Designing a nanobody against a Chryseolinea receiver domain

The target is a protein from Chryseolinea that contains a response regulator receiver domain, and the sequence used here may be only part of it. Its binding site is a largely helical patch of hydrophobic side chains with a few charged neighbours.

The target sequence: MHFFDSTQKSYQTITLMKRTILLVDDDPFFRFMHERLLLAVRPDFEIRMTEDGAQALQDIHACIAGERNLPDYILLDSEMPGMNGKEFLEAFRTLIFPGKENIQIVLVSTSADPIPLSGYEQYKIMSFTKPIRIDQLKEIIFPEPMVHAMKKH

The starting nanobody: QVQLVESGGGSVQAGGSLRLSCAASGYIYRNLATAWFRQAPGKGDERVAVIFSEINKTNYADSVKGRFTISQDNAKNTVYLQMNSLKPEDTALYYCASYSLDIDGNLVENWGQGTQVTVSS

Here is the predicted structure of the unmutated complex.
Amino acid sequence: MHFFDSTQKSYQTITLMKRTILLVDDDPFFRFMHERLLLAVRPDFEIRMTEDGAQALQDIHACIAGERNLPDYILLDSEMPGMNGKEFLEAFRTLIFPGKENIQIVLVSTSADPIPLSGYEQYKIMSFTKPIRIDQLKEIIFPEPMVHAMKKH
Amino acid sequence: QVQLVESGGGSVQAGGSLRLSCAASGYIYRNLATAWFRQAPGKGDERVAVIFSEINKTNYADSVKGRFTISQDNAKNTVYLQMNSLKPEDTALYYCASYSLDIDGNLVENWGQGTQVTVSS
């Protein structure tokens, strides 16, 4: 059987539909580095950048209003001045809108300490130290089936 | 193997100027950014300047904005930090770091050993 060929074609089709990134980080160094790494994985990513949680929330509200496409991924810095990543997640948790369940949140921080995620069980939230590595990005973007098969062991 | 070597440090009176160099040896497939850091006695590290090589844009810490200028000379594989209007609080070990992608797209960090800058009043 060409399991990987058949599954990979189906998986690639789904992945190609997911190309909008909301990048939330107050540090221009990490915004640039993460942008370059994301584009190294997929050059056709559409990346919007914001500098804190309040700007990120404003972007989401514009999406809900139909002014912009919902992001498929939110790369979220947990440590920012103003509205930080935790405060953004709390506000985001209370929003109800179509397509919210399809958004993958990727937390990044200088430490791997998790934000308490009670109430987020239906959403995928992954946490990494920054800067995120390209192998970690590939795991997020291409999680099936190769990654899942290896993780079961 | 990439190696970074800083030079140009030394002692100077307040108000003076110094120019630091960060010379890279070895092959760099794709350099994304080069940054200057400093570590003052009893303090943590501070990123004072960064140049984003591909877009030739710069960013500075507030503590040095308007006094320090980062620049690059790609023909020499060297990044410079021009430091003007130096103050005693600029006294630190200055070191550079390069952030590059290898051919497989992995992020590679290389760090120099540093050069001492001492500013006397």

Numbering runs sequentially along each chain, without an antibody scheme. The target's site includes Phe29, Phe32, Met33, Leu37 and Ile134, along with the charged Asp27 and Arg36. The binder meets it with its loops, CDR1 to CDR3, and part of its framework. All structures and shifts in binding here are computed, not measured. Each candidate is built from the best design so far, the parent, and compared with it.

What does Leu32Arg do in the binder's CDR1? Predicted affinity decreases sharply. Leucine rests against target Met33 and Arg36, whereas the arginine version yields no reliable bound structure. A positive charge probably sits badly between a nonpolar methionine and another arginine. The parent stays.

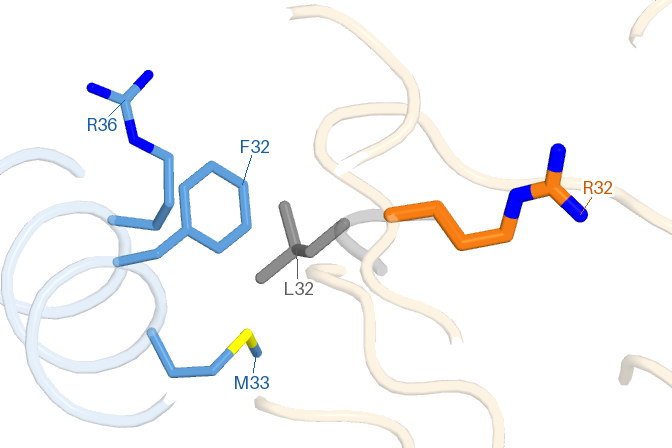
Leu32Arg, with the old side chain in gray, the new in orange, and target Phe32, Met33 and Arg36 in blue. Each close-up shows one of several predicted models, with close polar atoms joined by dashes; the text goes by what most predictions agree on, which may be fewer bonds.

What about Tyr99Phe in CDR3? Computed binding goes up, and this candidate becomes the parent. Both rings lie against target Phe29 and Met33, and only a hydroxyl distinguishes them. Burying a hydroxyl without a hydrogen-bond partner is costly, so this oily spot plausibly prefers the bare ring.

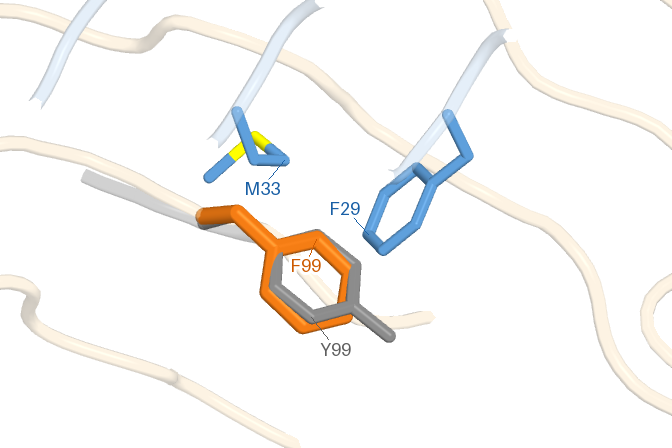
Tyr99Phe beside target Phe29 and Met33.

How does Leu32Tyr fare in CDR1? It comes out far behind in the prediction. Leucine fits against target Met33 and Arg36, but with tyrosine the binder cannot be placed with confidence. Since tyrosine is uncharged, repulsion cannot explain both this result and the arginine one; bulk or polarity may be the shared problem.

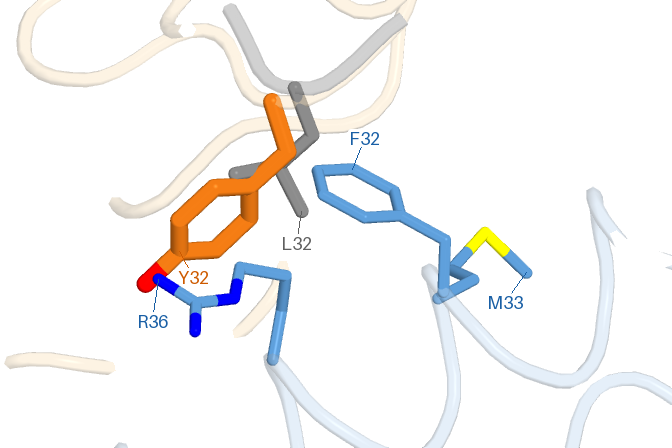
Leu32Tyr with target Phe32, Met33 and Arg36.

What follows from Leu101Gly in CDR3? Predicted binding is much weaker, and no convincing complex emerges. The leucine only grazes target Arg36, Leu37 and Ala40, so its contacts hardly explain so large a loss. It may support the loop's shape, which flexible glycine would loosen.

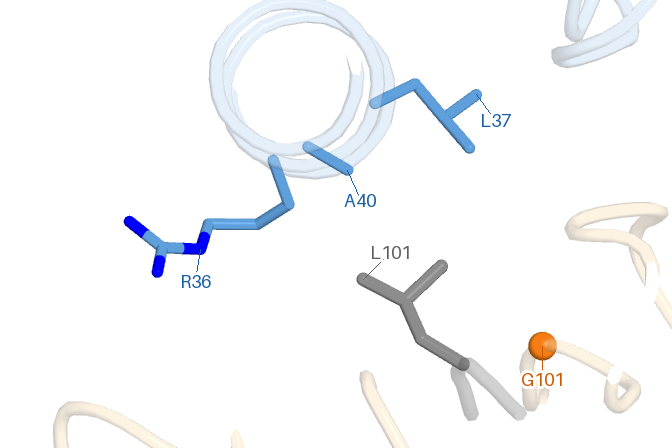
Leu101Gly near target Arg36, Leu37 and Ala40.

What if Leu32Tyr is paired with Ile55Glu in CDR2? Computed binding goes down steeply. In the parent, binder Leu32 meets target Met33 and Arg36, and binder Ile55 meets target Phe32; the candidate has no dependable bound arrangement. Leu32Tyr already does this alone, so the glutamate provides no rescue, and its own effect is unknown.

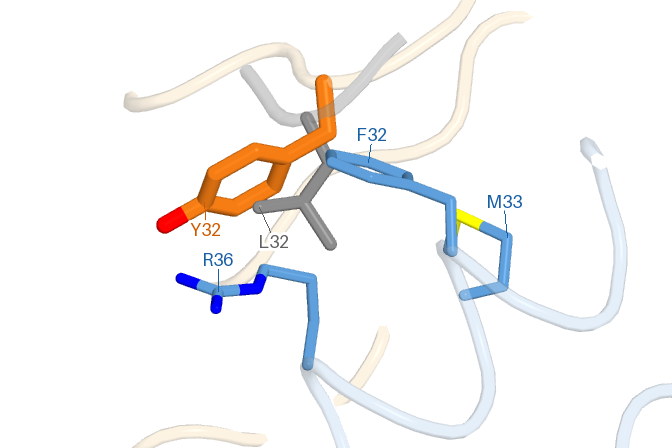
Leu32Tyr shown against target Phe32, Met33 and Arg36.

Does Val50Ile, one extra carbon in CDR2, make a difference? Predicted affinity decreases, so valine stays. Either residue touches target Phe29, but with isoleucine the binder's framework Arg47 no longer lies against that ring. The larger side chain may crowd a surface that several binder residues share.

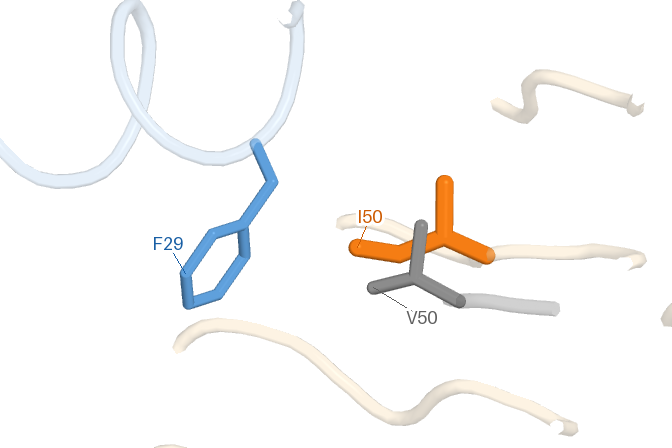
Val50Ile next to target Phe29.

Where does Asp104Gln in CDR3 leave us? Predicted binding is about the same, and the change is not kept. Both side chains merely brush target Ile134 and Lys138, suggesting that the negative charge gains little from the lysine. Binder Val50 also loses its contact with target Phe29, with no evident net cost.

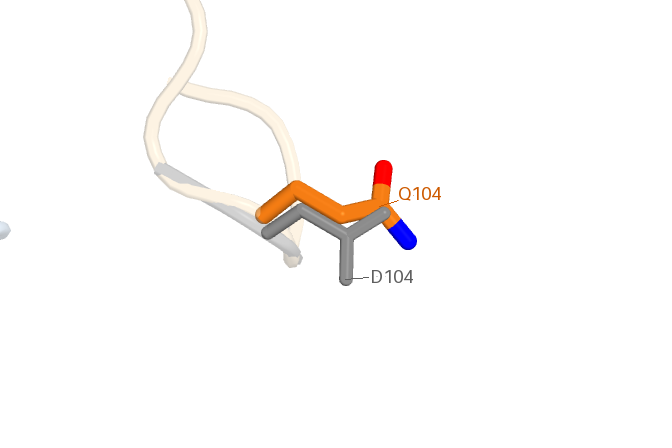
Asp104Gln, with no target residue close enough to be drawn.

What happens with Glu54Tyr in CDR2 and Asn106Ile in CDR3 together? The candidate falls far behind in the prediction. The parent's Glu54 forms a salt bridge with target Arg36, and its Asn106 leans on target Ile134; after the changes there is no trustworthy complex to inspect. Losing the charge pair is a reasonable suspect, but neither change is tested alone.

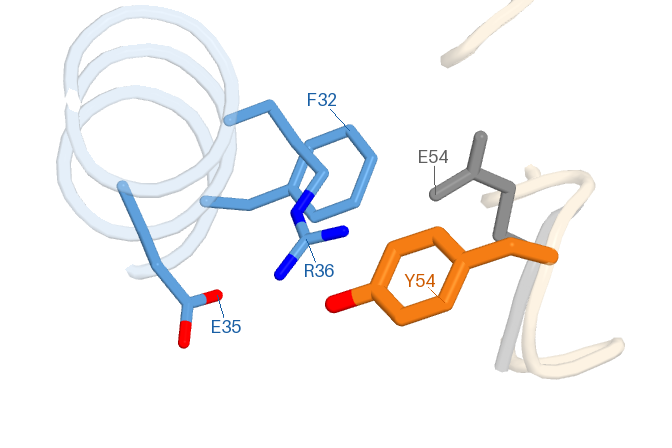
Glu54Tyr with target Phe32, Glu35 and Arg36.

How does CDR3 take Leu101His? Predicted affinity decreases greatly. Leucine's light touch on target Arg36, Leu37 and Ala40 gives way to an uncertain placement of the whole binder. Histidine is sizeable, so glycine's flexibility cannot be the whole story here. Leucine's shape and nonpolar character probably matter.

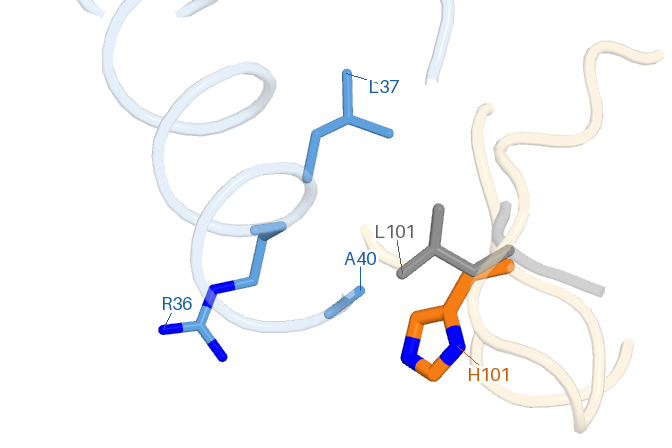
Leu101His beside target Arg36, Leu37 and Ala40.

And Leu101Ser with Leu107Val, both in CDR3? Computed binding goes far down, leaving no credible bound structure. In the parent, Leu101 skims the target helix while Leu107 sits on target Met33 and Pro131. The result fits a need for leucine at binder position 101, although this pair cannot separate serine's effect from valine's.

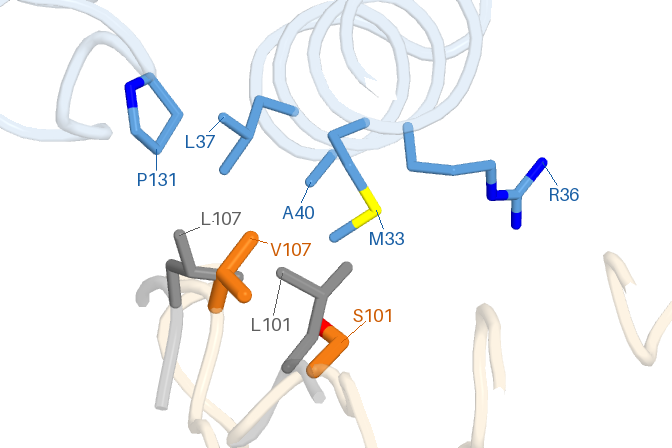
Leu101Ser and Leu107Val with target Met33, Arg36, Leu37, Ala40 and Pro131.

What if Leu107Val comes with Leu32Ile in CDR1? Predicted binding is weaker, and the parent stands. Binder Ile32 keeps leucine's contacts with target Met33 and Arg36, but Val107 leaves target Met33 and Pro131 for Leu37. Binder Lys57 also picks up target Phe32. Valine's shorter reach may be the cost, though isoleucine's branching could contribute. Because a complex still forms in the prediction, serine looks the likelier source of the previous collapse.

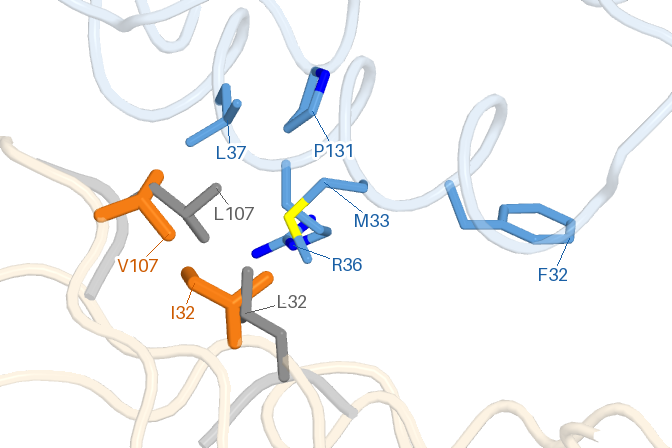
Leu32Ile and Leu107Val among target Phe32, Met33, Arg36, Leu37 and Pro131.

What does Gly105Ile bring to CDR3? The prediction is roughly level, so glycine stays. Glycine lies just within reach of target Leu37, Ala40 and Ile134, while isoleucine settles onto Ile134. Binder Phe52, Ile55 and Lys57 gain contacts with target Met33, Arg36 and Phe32 respectively, and binder Arg30 is no longer close to the like charge of target Arg36. These contacts look helpful and leave the flat result unexplained.

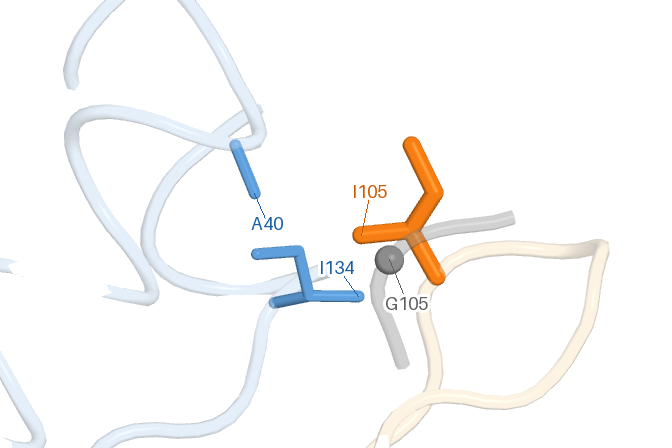
Gly105Ile near target Ala40 and Ile134.

How about Ile55Trp in CDR2? Computed binding is essentially unchanged, and the parent is retained. Isoleucine touches target Phe32; tryptophan also spreads over target Arg31, Glu35 and Met49, hydrogen-bonding to Glu35. Binder Glu54 now presses on target Phe32 and Arg36, and binder Arg30 is again clear of that arginine. Perhaps the cost of burying charged groups offsets the added surface.

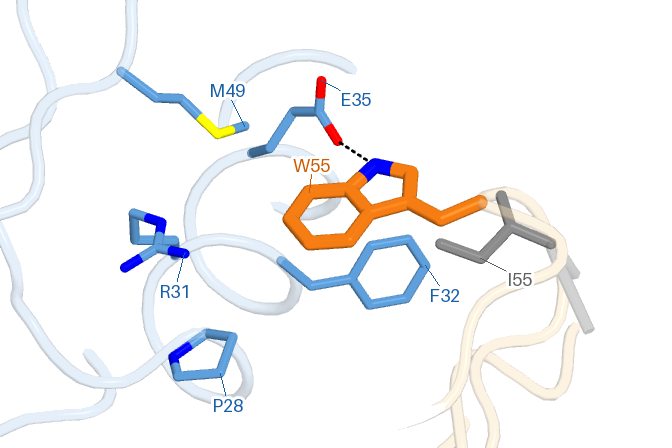
Ile55Trp with target Pro28, Arg31, Phe32, Glu35 and Met49.

What do Ala33Ile and Thr34Met do together in CDR1? Predicted affinity increases, and both pass into the new parent. Alanine scarcely reaches target Phe29, whereas isoleucine nestles against target Phe29, Phe32 and Met33, while binder Leu32 gives up its contact with that methionine. Binder position 34 has no consistent target contact before or after. Better filling of the hydrophobic patch is a plausible reason, but Met34 could act through the binder's own structure, so the credit belongs to the pair.

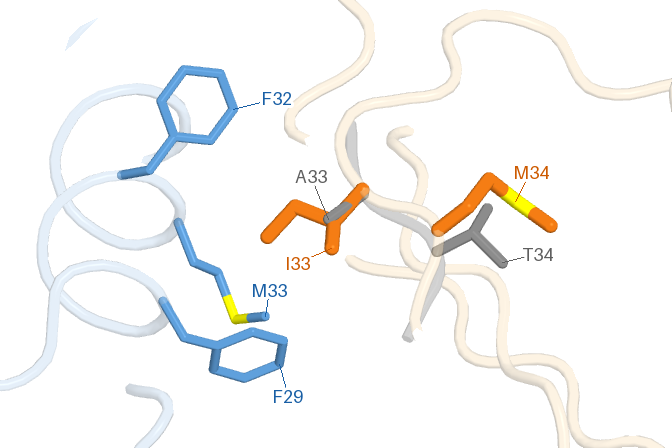
Ala33Ile and Thr34Met with target Phe29, Phe32 and Met33.

What comes of Asn59Met in CDR2 with Asn106Met in CDR3? The candidate comes out behind in the prediction, and both asparagines remain. Binder position 59 still touches target Pro28, and position 106 still touches target Ile134. The contacts do not explain the loss or show which change causes it.

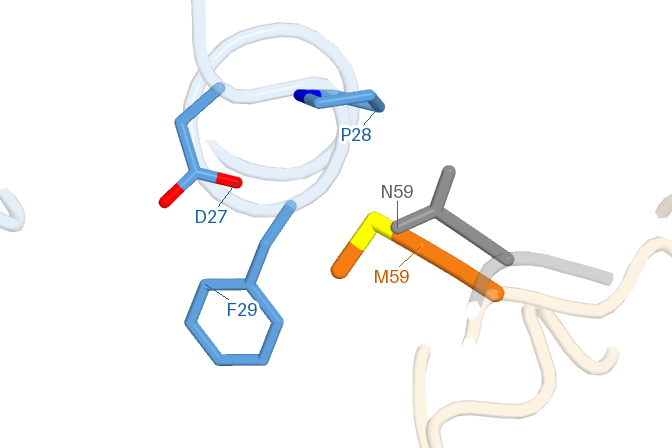
Asn59Met beside target Asp27, Pro28 and Phe29.

The best design overall carries Tyr99Phe, Ala33Ile and Thr34Met. Its predicted binding is much stronger than the starting nanobody's, and its modelled interface is moderately confident.

Its sequence: QVQLVESGGGSVQAGGSLRLSCAASGYIYRNLIMAWFRQAPGKGDERVAVIFSEINKTNYADSVKGRFTISQDNAKNTVYLQMNSLKPEDTALYYCASFSLDIDGNLVENWGQGTQVTVSS

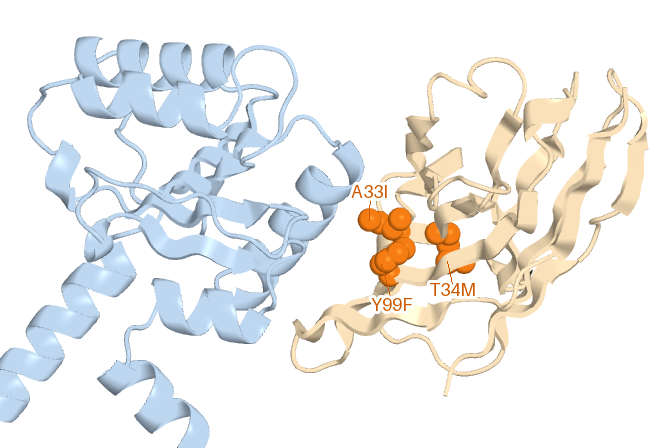
The final complex, with the target pale blue, the binder pale orange, and the side chains from Ala33Ile, Thr34Met and Tyr99Phe as orange spheres.

So what does this target want from a binder? The predictions favor closely fitted nonpolar side chains over target Phe29, Phe32 and Met33. On the binder, that means phenylalanine rather than tyrosine at 99, isoleucine at 33 (tested only with Met34), and valine rather than isoleucine at 50, supported by Phe52 and Ile55. They also favor keeping binder Leu32, Leu101 and Leu107, which in the final model rest on target Arg36, on Leu37, and on Met33 and Pro131 respectively. Around this core, binder Arg47 and Glu54 pair with target Asp27 and Arg36, though neither salt bridge is tested alone, and asparagines at 59 and 106 do better than a pair of methionines.

The predictions argue against large polar or charged residues at binder position 32, and against glycine or polar residues at 101, however slight that leucine's contacts first appear. Extra bulk at 55 or 105 is tolerated, but the added contact brings no clear gain in predicted affinity.